# Nanobody design against a Planctomycetota heavy-metal-associated domain-containing protein

The target is a heavy-metal-associated domain-containing protein from a Planctomycetota bacterium, possibly a single domain of it.

Target sequence: MSTYRIRNLNAGTPDSQRQRLKEKLLQIPSIQKVAILAHRREVRLTVIGMEPNPKMVKAVCDELGFMLEKRVTKRL

Starting nanobody, numbered sequentially along the chain: QVQLVESGGGSVQAGGSLRLSCAASGQTSSIFTMGWFRQAPGKEREGVAALRVSDGITYYADSVKGRFTVSLDNAKNTVYLQMNSLKPEDTALYYCAARVLRRESEDTLSAIVYWGQGTQVTVSA

Folding the sequences together gives this model.
């Protein structure tokens, strides 16, 4: 599972925009599950096989007006 | 439920071409995307190409972009992968995949994946 932060994602983000982001990300074949945790500013991806190219994830976010930050790497 | 039958694999020399086919049957109206994965021995399965059924928007892995073309014949519920300029590193077992969306919760959307049995593509130098 990969976690990304999105700077402009929050509890006020419209539900329709959240749904559009989930559907667009799921178009990437290796992504099997997308969870949006708006109050944490997080998008969590479950993948099959190789991780998707981060540039593709960013391109989807940019198209929908979301500002993707670097992947969250949990150390400590 | 969706059943997938692949065909068109085989052996070819580098620079050659192959066309893979995958026919879908069953509840095909629910399919969100159709596409292709591949897996070489000792490597992880890789998404190669996919097509969104509703509007034909395509996806390609960087390693195949410009060389492979995915297409759909809606009348036959059949997806194709045209593979041109084949390289030895394209050697793999190729799987057709059909993906149906499922809402798991308000926060979570997932894809149920139906797989074909796979068809072998071998590219010799």

All structures and binding outcomes here are computed, and none has been measured.

## CDR3 and CDR2 along the target's helix, loop and strand

The first step, L109A in CDR3, makes a far poorer predicted binder than the starting design. Leu109 rests against target Lys22, Glu23 and Leu26, all on one helix, while its backbone hydrogen-bonds to target Val34. Alanine keeps the backbone bond but reaches only Lys22. Several contacts elsewhere also disappear, including that of binder Leu101 with target Leu26, which suggests that the leucine helps seat the whole loop.

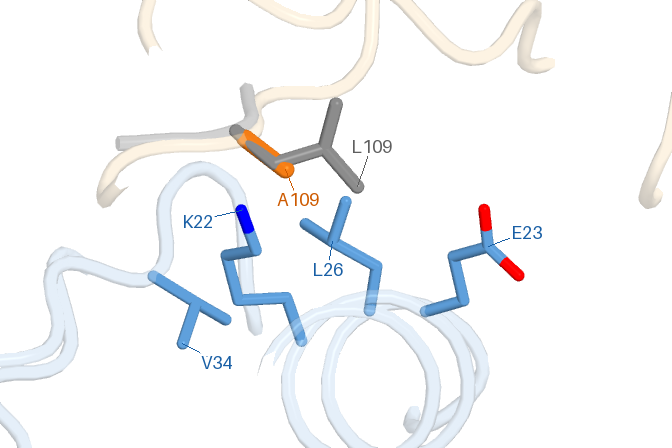
L109A beside target Lys22, Glu23, Leu26 and Val34, with the old side chain in gray, the new one in orange and target residues in blue. Only one of the repeated predictions is pictured each time, with dashes for its possible hydrogen bonds; the text counts only contacts that most of the models share.

With Y59V in CDR2 and R99Q in CDR3, predicted affinity is lower. Tyr59 spans target Ile28, Pro29 and Met56, whereas the shorter valine touches Gln27 and Pro29. Arg99 lies against target Pro29 and hydrogen-bonds to the backbone of Leu26 and Ile31; glutamine retains only the Ile31 bond. Binder Phe32, Thr33 and Ile57 pick up contacts on the helix, apparently without making up the loss. Either substitution could be responsible.

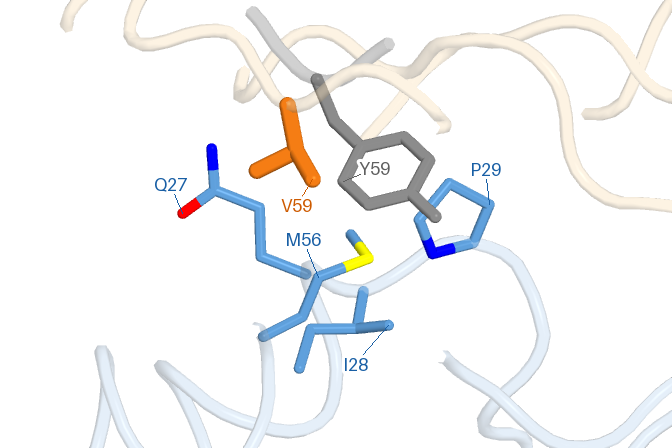
Y59V with target Gln27, Ile28, Pro29 and Met56.

D107W, in CDR3, is computed to be favorable and becomes the running best. Aspartate and tryptophan make the same backbone hydrogen bond to target Ile36, so the contacts at this position do not explain the gain. Elsewhere, binder Glu106 is no longer close to target Asp15, which may ease a repulsion, although Arg103 loses its bond to target Gln19 and Thr108 its contact with target Lys33.

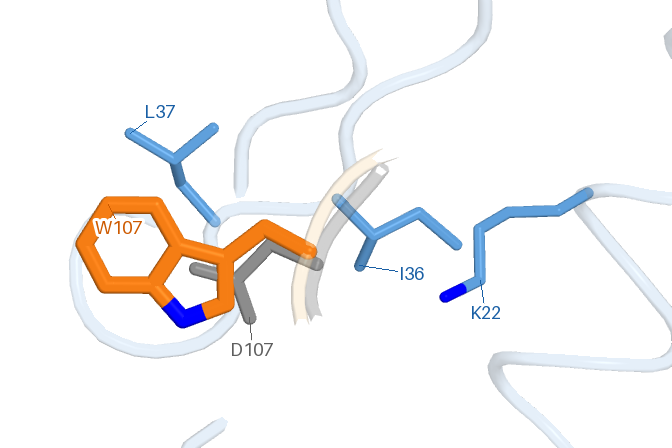
D107W with target Lys22, Ile36 and Leu37.

## CDR3 near target Lys22 and Lys33

On the Trp107 background, L109Q is predicted to bind more weakly. Glutamine keeps the leucine's backbone bond to target Val34 and its contacts with Lys22 and Leu26. It gives up Glu23 and adds a hydrogen bond to target Gln19. A polar amide is probably a worse partner than leucine for this greasy stretch of helix, even with the added bond.

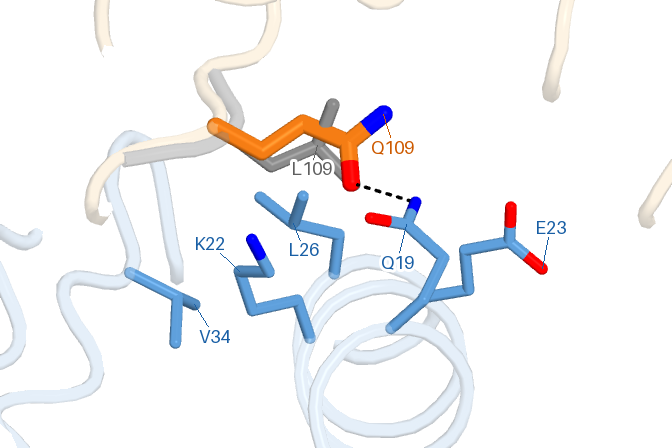
L109Q with target Gln19, Lys22, Glu23, Leu26 and Val34.

L109K is also a poorer predicted binder than the running best. Lysine preserves all the leucine's contacts and forms a salt bridge with target Glu23, while the backbone of binder Trp107 gains a bond to target Lys22. The likely cost is partly burying a flexible, charged side chain where a branched hydrocarbon fits. Additional polar contacts do not guarantee a better interface.

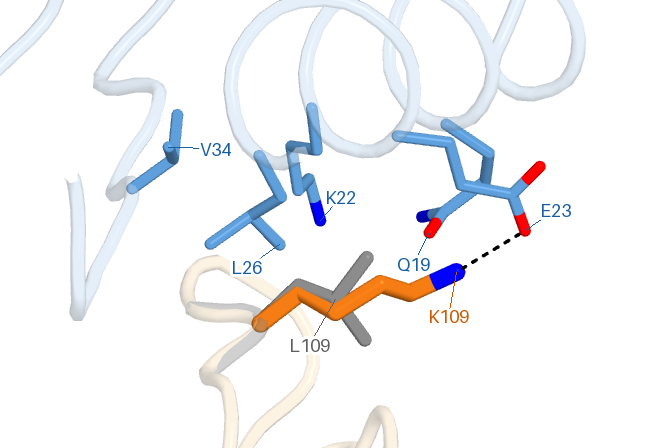
L109K with target Gln19, Lys22, Glu23, Leu26 and Val34.

Predicted affinity is lower with E104P. Glu104, in CDR3, lies against target Lys33 and forms a salt bridge with it, while proline makes no consistent contact with the target. Binder Thr108 regains its contact with Lys33 but cannot balance the charge. The missing ion pair is a plausible cause, and proline may also constrain the loop.

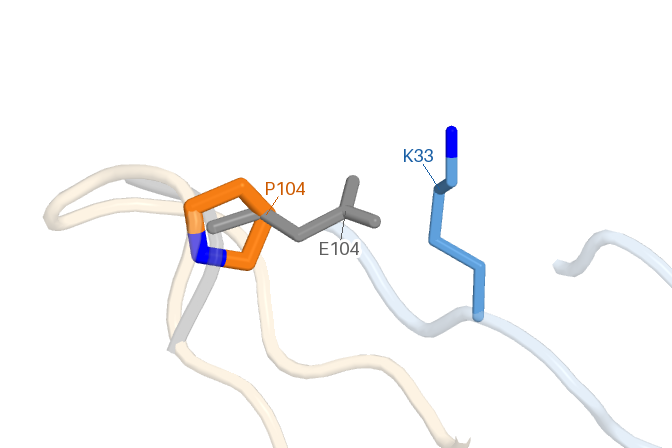
E104P with target Lys33.

## Around target Leu26, Gln27 and Pro29

R99G is computed to be strongly unfavorable. Arginine's guanidinium group suits the backbone carbonyls of target Leu26 and Ile31, where the helix gives way to a loop, and its side chain also touches Pro29. Glycine can supply none of this. The variant has no reliably modelled binding position, consistent with the loss of an anchor.

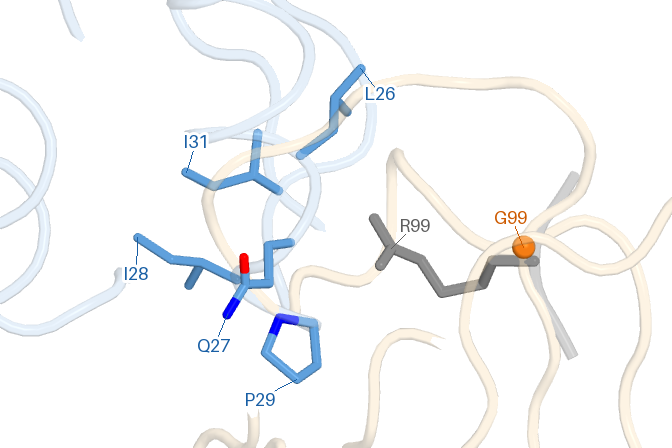
R99G laid onto the earlier design's pose, with target Leu26, Gln27, Ile28, Pro29 and Ile31.

The next step combines Y59M with T108Y in CDR3, and the variant is predicted to bind much more weakly. Methionine keeps the tyrosine's contact with target Met56 but leaves Ile28 and Pro29. Tyr108 touches target Lys33 in addition to Ala35, the threonine's partner. Losing a flat ring against the proline could be costly, as could extra bulk on the strand, and this pair cannot distinguish the two.

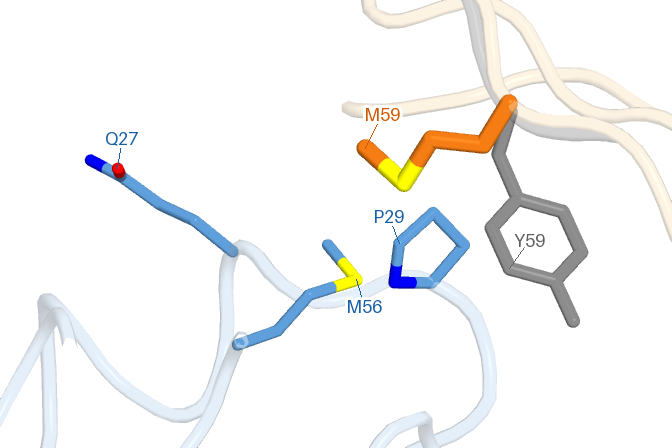
Y59M with target Gln27, Pro29 and Met56, the old binder laid onto the new pose.

R99W yields a far poorer predicted binder, whose placement on the target is too uncertain for its contacts to be read. Tryptophan is large but rigid, and is unlikely to reproduce arginine's bonds to the backbone of target Leu26 and Ile31. Together with the glycine result, this suggests that the site needs reach and hydrogen-bond donors, which bulk alone cannot replace.

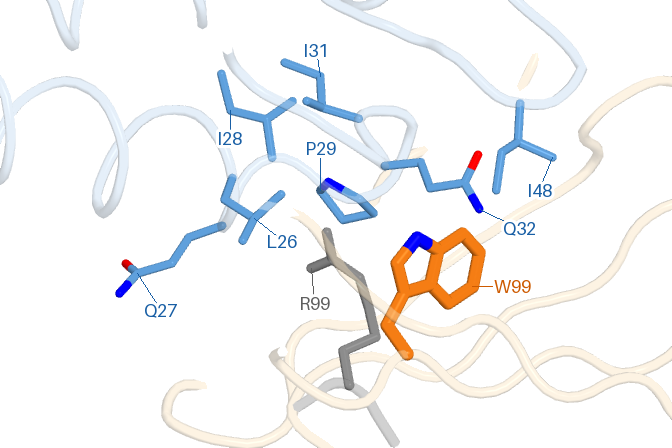
R99W with target Leu26, Gln27, Ile28, Pro29, Ile31, Gln32 and Ile48.

With L101G, predicted affinity is much lower. Leu101, in CDR3, makes a hydrophobic contact with target Leu26, which binder Phe32 and Leu109 also surround. The glycine variant does not settle into a dependable pose. Removing the side chain probably opens this cluster and may make the loop floppier too.

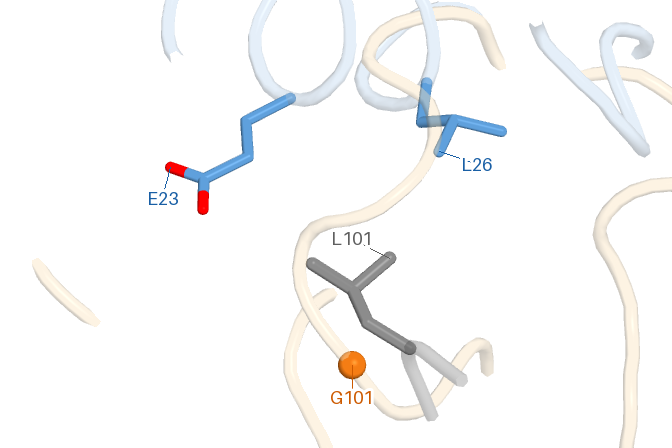
L101G laid onto the earlier design's pose, with target Glu23 and Leu26.

F32D in CDR1 and R52F in CDR2 are together computed to be highly unfavorable. Phe32 covers target Leu26 and Gln27, while Arg52 touches and hydrogen-bonds to Gln27 and sits near the like charge of target Lys24. No trustworthy complex emerges for the variant. Aspartate would put a charge beside a hydrophobic patch, and phenylalanine cannot make the arginine's hydrogen bond, so both may contribute.

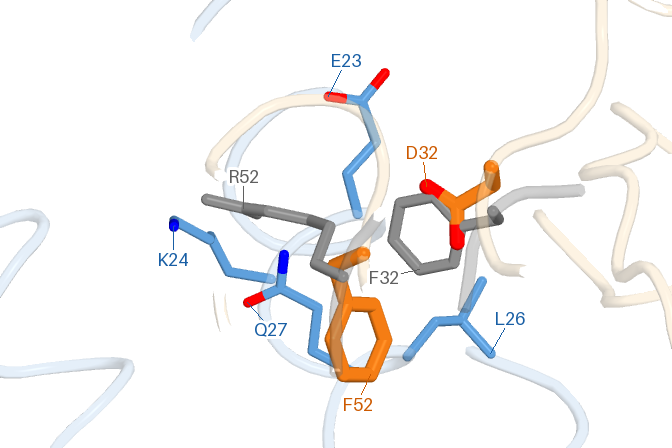
R52F and F32D with target Glu23, Lys24, Leu26 and Gln27.

A50E, in CDR2, is predicted to bind far more weakly. Alanine and glutamate both touch target Pro29, but in the variant framework Phe37 loses its contact with target Ser30. Proline offers a carboxylate no partner, and the longer side chain probably crowds a space that suits a methyl group.

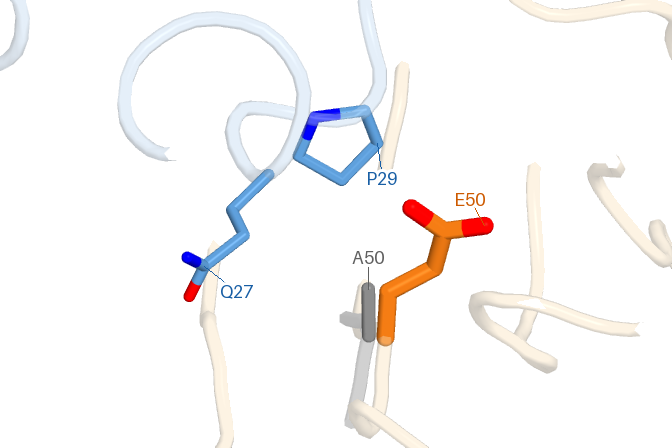
A50E with target Gln27 and Pro29.

Pairing R52Y with T108Y gives much lower predicted affinity. Tyr52 removes the positive charge near target Lys24 and still touches Gln27, but lacks the arginine's hydrogen bond to it. Tyr108 again extends from target Ala35 to Lys33. Binder Glu104 no longer lies snugly against that lysine, and Tyr59 leaves target Ile28. T108Y has now appeared in two poorly faring pairs, which casts suspicion on it without isolating its effect.

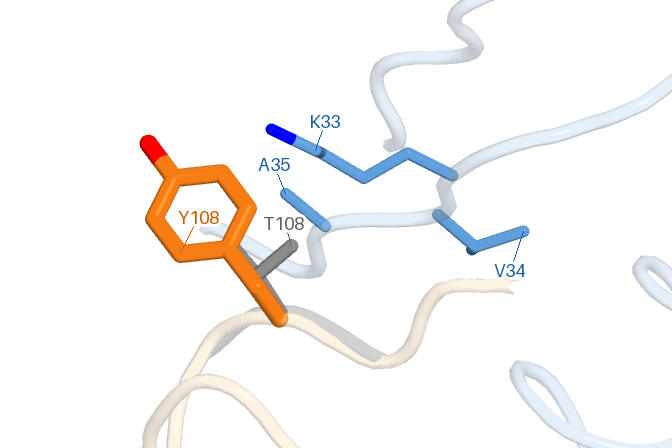
T108Y with target Lys33, Val34 and Ala35.

The design carrying F32W and Y59D is a much poorer predicted binder. Trp32 keeps the phenylalanine's contacts with target Leu26 and Gln27, but Asp59 only grazes the largely nonpolar Ile28, Pro29 and Met56 patch that tyrosine covers. Binder Arg99 also slips off target Pro29 and Leu101 off Leu26, although Arg103 regains its bond to target Gln19. The contacts point toward Y59D, but the larger ring at position 32 could also disturb its neighbors.

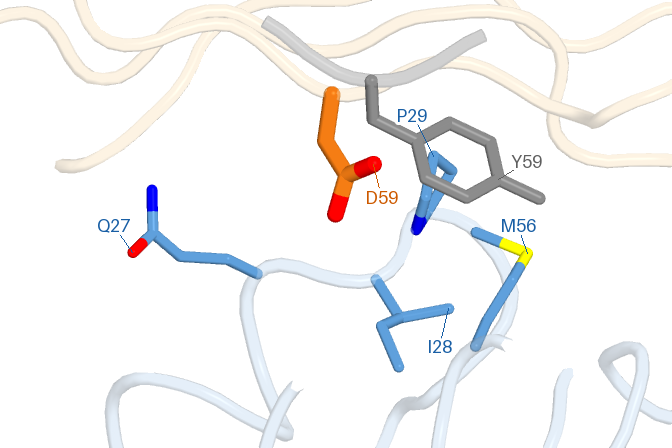
Y59D with target Gln27, Ile28, Pro29 and Met56.

## The target strand from Gln32 to Leu37 and the neighboring helix

E104Y is computed to be unfavorable. Tyrosine still lies against target Lys33 but cannot form the glutamate's salt bridge, and the backbone of binder Glu106 loses its bond to target Lys22. Since proline and tyrosine both fall short here, the negative charge seems to matter more than simple contact.

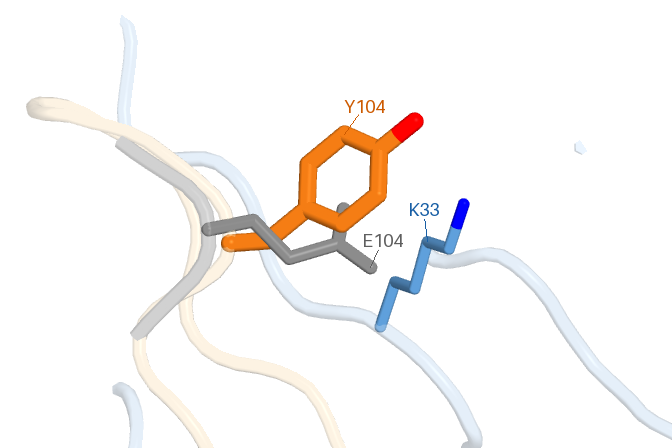
E104Y with target Lys33.

Predicted affinity is far lower for R99V with W107V. Val99 has no persistent contact with the target, so the arginine's bonds to Leu26 and Ile31 are gone. Val107 keeps the backbone bond to target Ile36 and adds a contact with Leu37. Further away, binder Phe32 leaves target Leu26, Phe37 leaves Ser30, and framework Arg45 loses its backbone bond to target Met50. The earlier single substitutions at position 99 make R99V the likelier cause.

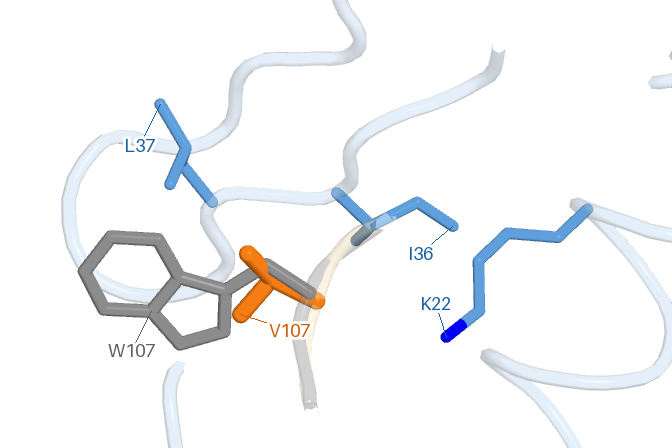
W107V with target Lys22, Ile36 and Leu37.

I57L in CDR2, combined with R99Y, is predicted to bind much more weakly. Ile57 only skims target Lys24 and Gln27, and leucine makes no lasting contact, so little visibly changes there. Tyr99 brushes target Leu26, Ser30, Ile31 and Ile48 without making arginine's backbone bonds, and binder Leu101 comes away from Leu26. Losing the arginine again seems the main problem, though I57L is not tested alone.

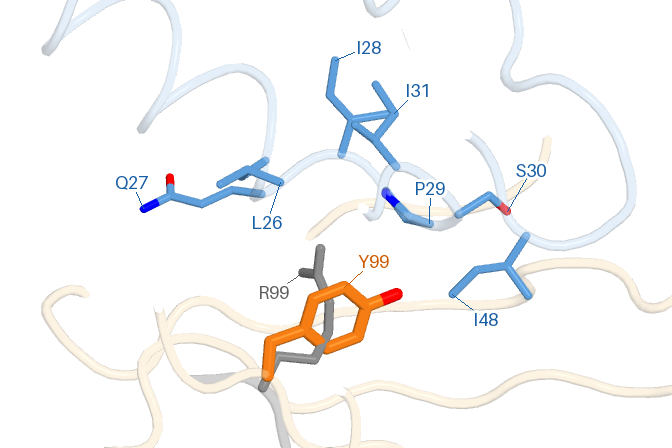
R99Y with target Leu26, Gln27, Ile28, Pro29, Ser30, Ile31 and Ile48.

W107S leaves predicted affinity essentially unchanged, and the running best keeps Trp107. Serine makes the same backbone bond to target Ile36, while binder Arg103 and Thr108 recover their contacts with target Gln19 and Lys33. That so small a residue does about as well suggests that the earlier gain owes more to removing aspartate than to adding an aromatic ring.

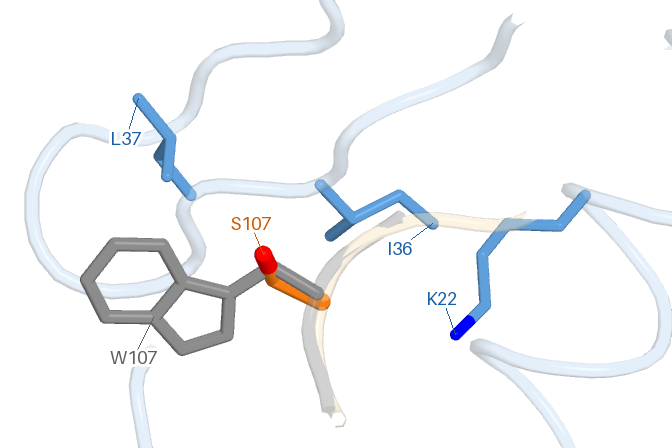
W107S with target Lys22, Ile36 and Leu37.

R52S with S110D in CDR3 gives a better predicted binder, which becomes the running best. Ser52 keeps the arginine's contact and hydrogen bond with target Gln27 while removing the positive charge near Lys24. Binder Asp55 now forms a salt bridge with that lysine and a hydrogen bond to Gln27, and Trp107 reaches target His39. Asp110 touches target Lys33, as serine does, and brings a complementary charge, although no salt bridge is modelled for it. Binder Glu104 lies less closely against Lys33 but keeps its ion pair. Both substitutions plausibly suit the target's lysines, and neither can be credited alone.

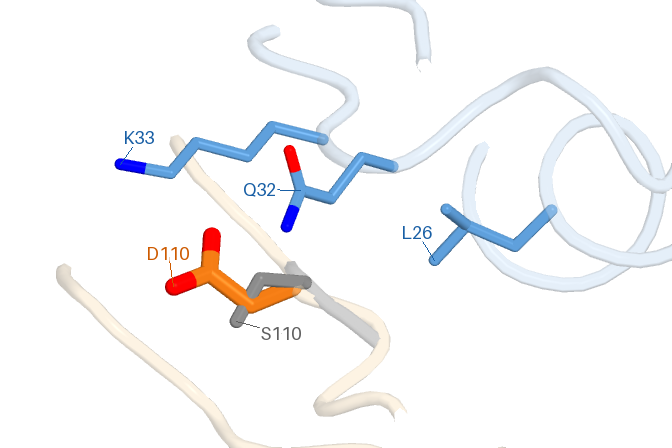
S110D with target Leu26, Gln32 and Lys33.

## The interface as a whole

The overall best design carries R52S, D107W and S110D. It is predicted to bind far more tightly than the starting nanobody, and its interface is modelled with confidence.

Its sequence is: QVQLVESGGGSVQAGGSLRLSCAASGQTSSIFTMGWFRQAPGKEREGVAALSVSDGITYYADSVKGRFTVSLDNAKNTVYLQMNSLKPEDTALYYCAARVLRRESEWTLDAIVYWGQGTQVTVSA

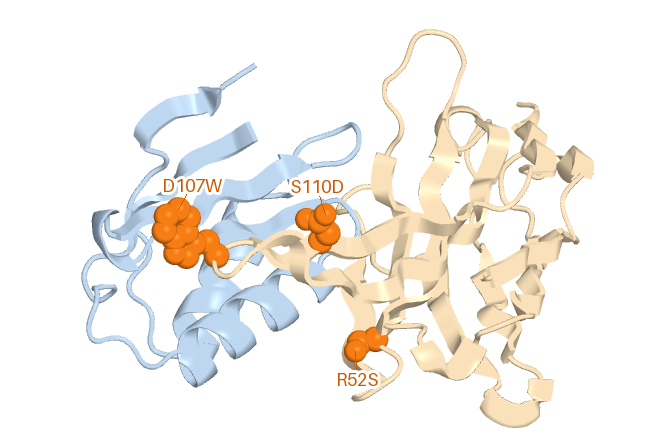
The whole final complex, with the target in pale blue, the binder in pale orange and the side chains that differ from the start as orange spheres.

The predictions favor a hydrophobic cluster around target Leu26, made by binder Leu101, Leu109 and probably Phe32, next to an arginine at position 99 that bonds to the backbone of target Leu26 and Ile31. Target Pro29 appears to want a small neighbor at binder position 50 and, on the evidence of paired substitutions only, the ring of Tyr59. The CDR3 backbone bonds to target Gln32, Val34 and Ile36, and position 107 accepts tryptophan or serine about equally. Framework residues Phe37, Glu44, Arg45, Glu46 and Trp115 cover the target loop from Ile48 to Met50, but no step tests them.

At the edges, the predictions favor acidic residues facing the target's lysines: Glu104, and possibly Asp110, at Lys33, and Asp55 at Lys24, with a small polar residue at position 52 that still bonds to target Gln27. They argue against replacing Arg99, shrinking Leu101 or Leu109, putting a polar or charged side chain at 109, placing glutamate against target Pro29, or giving up the charge at 104. Aromatic residues at 52 and 108 also look unpromising, though they appear only in pairs.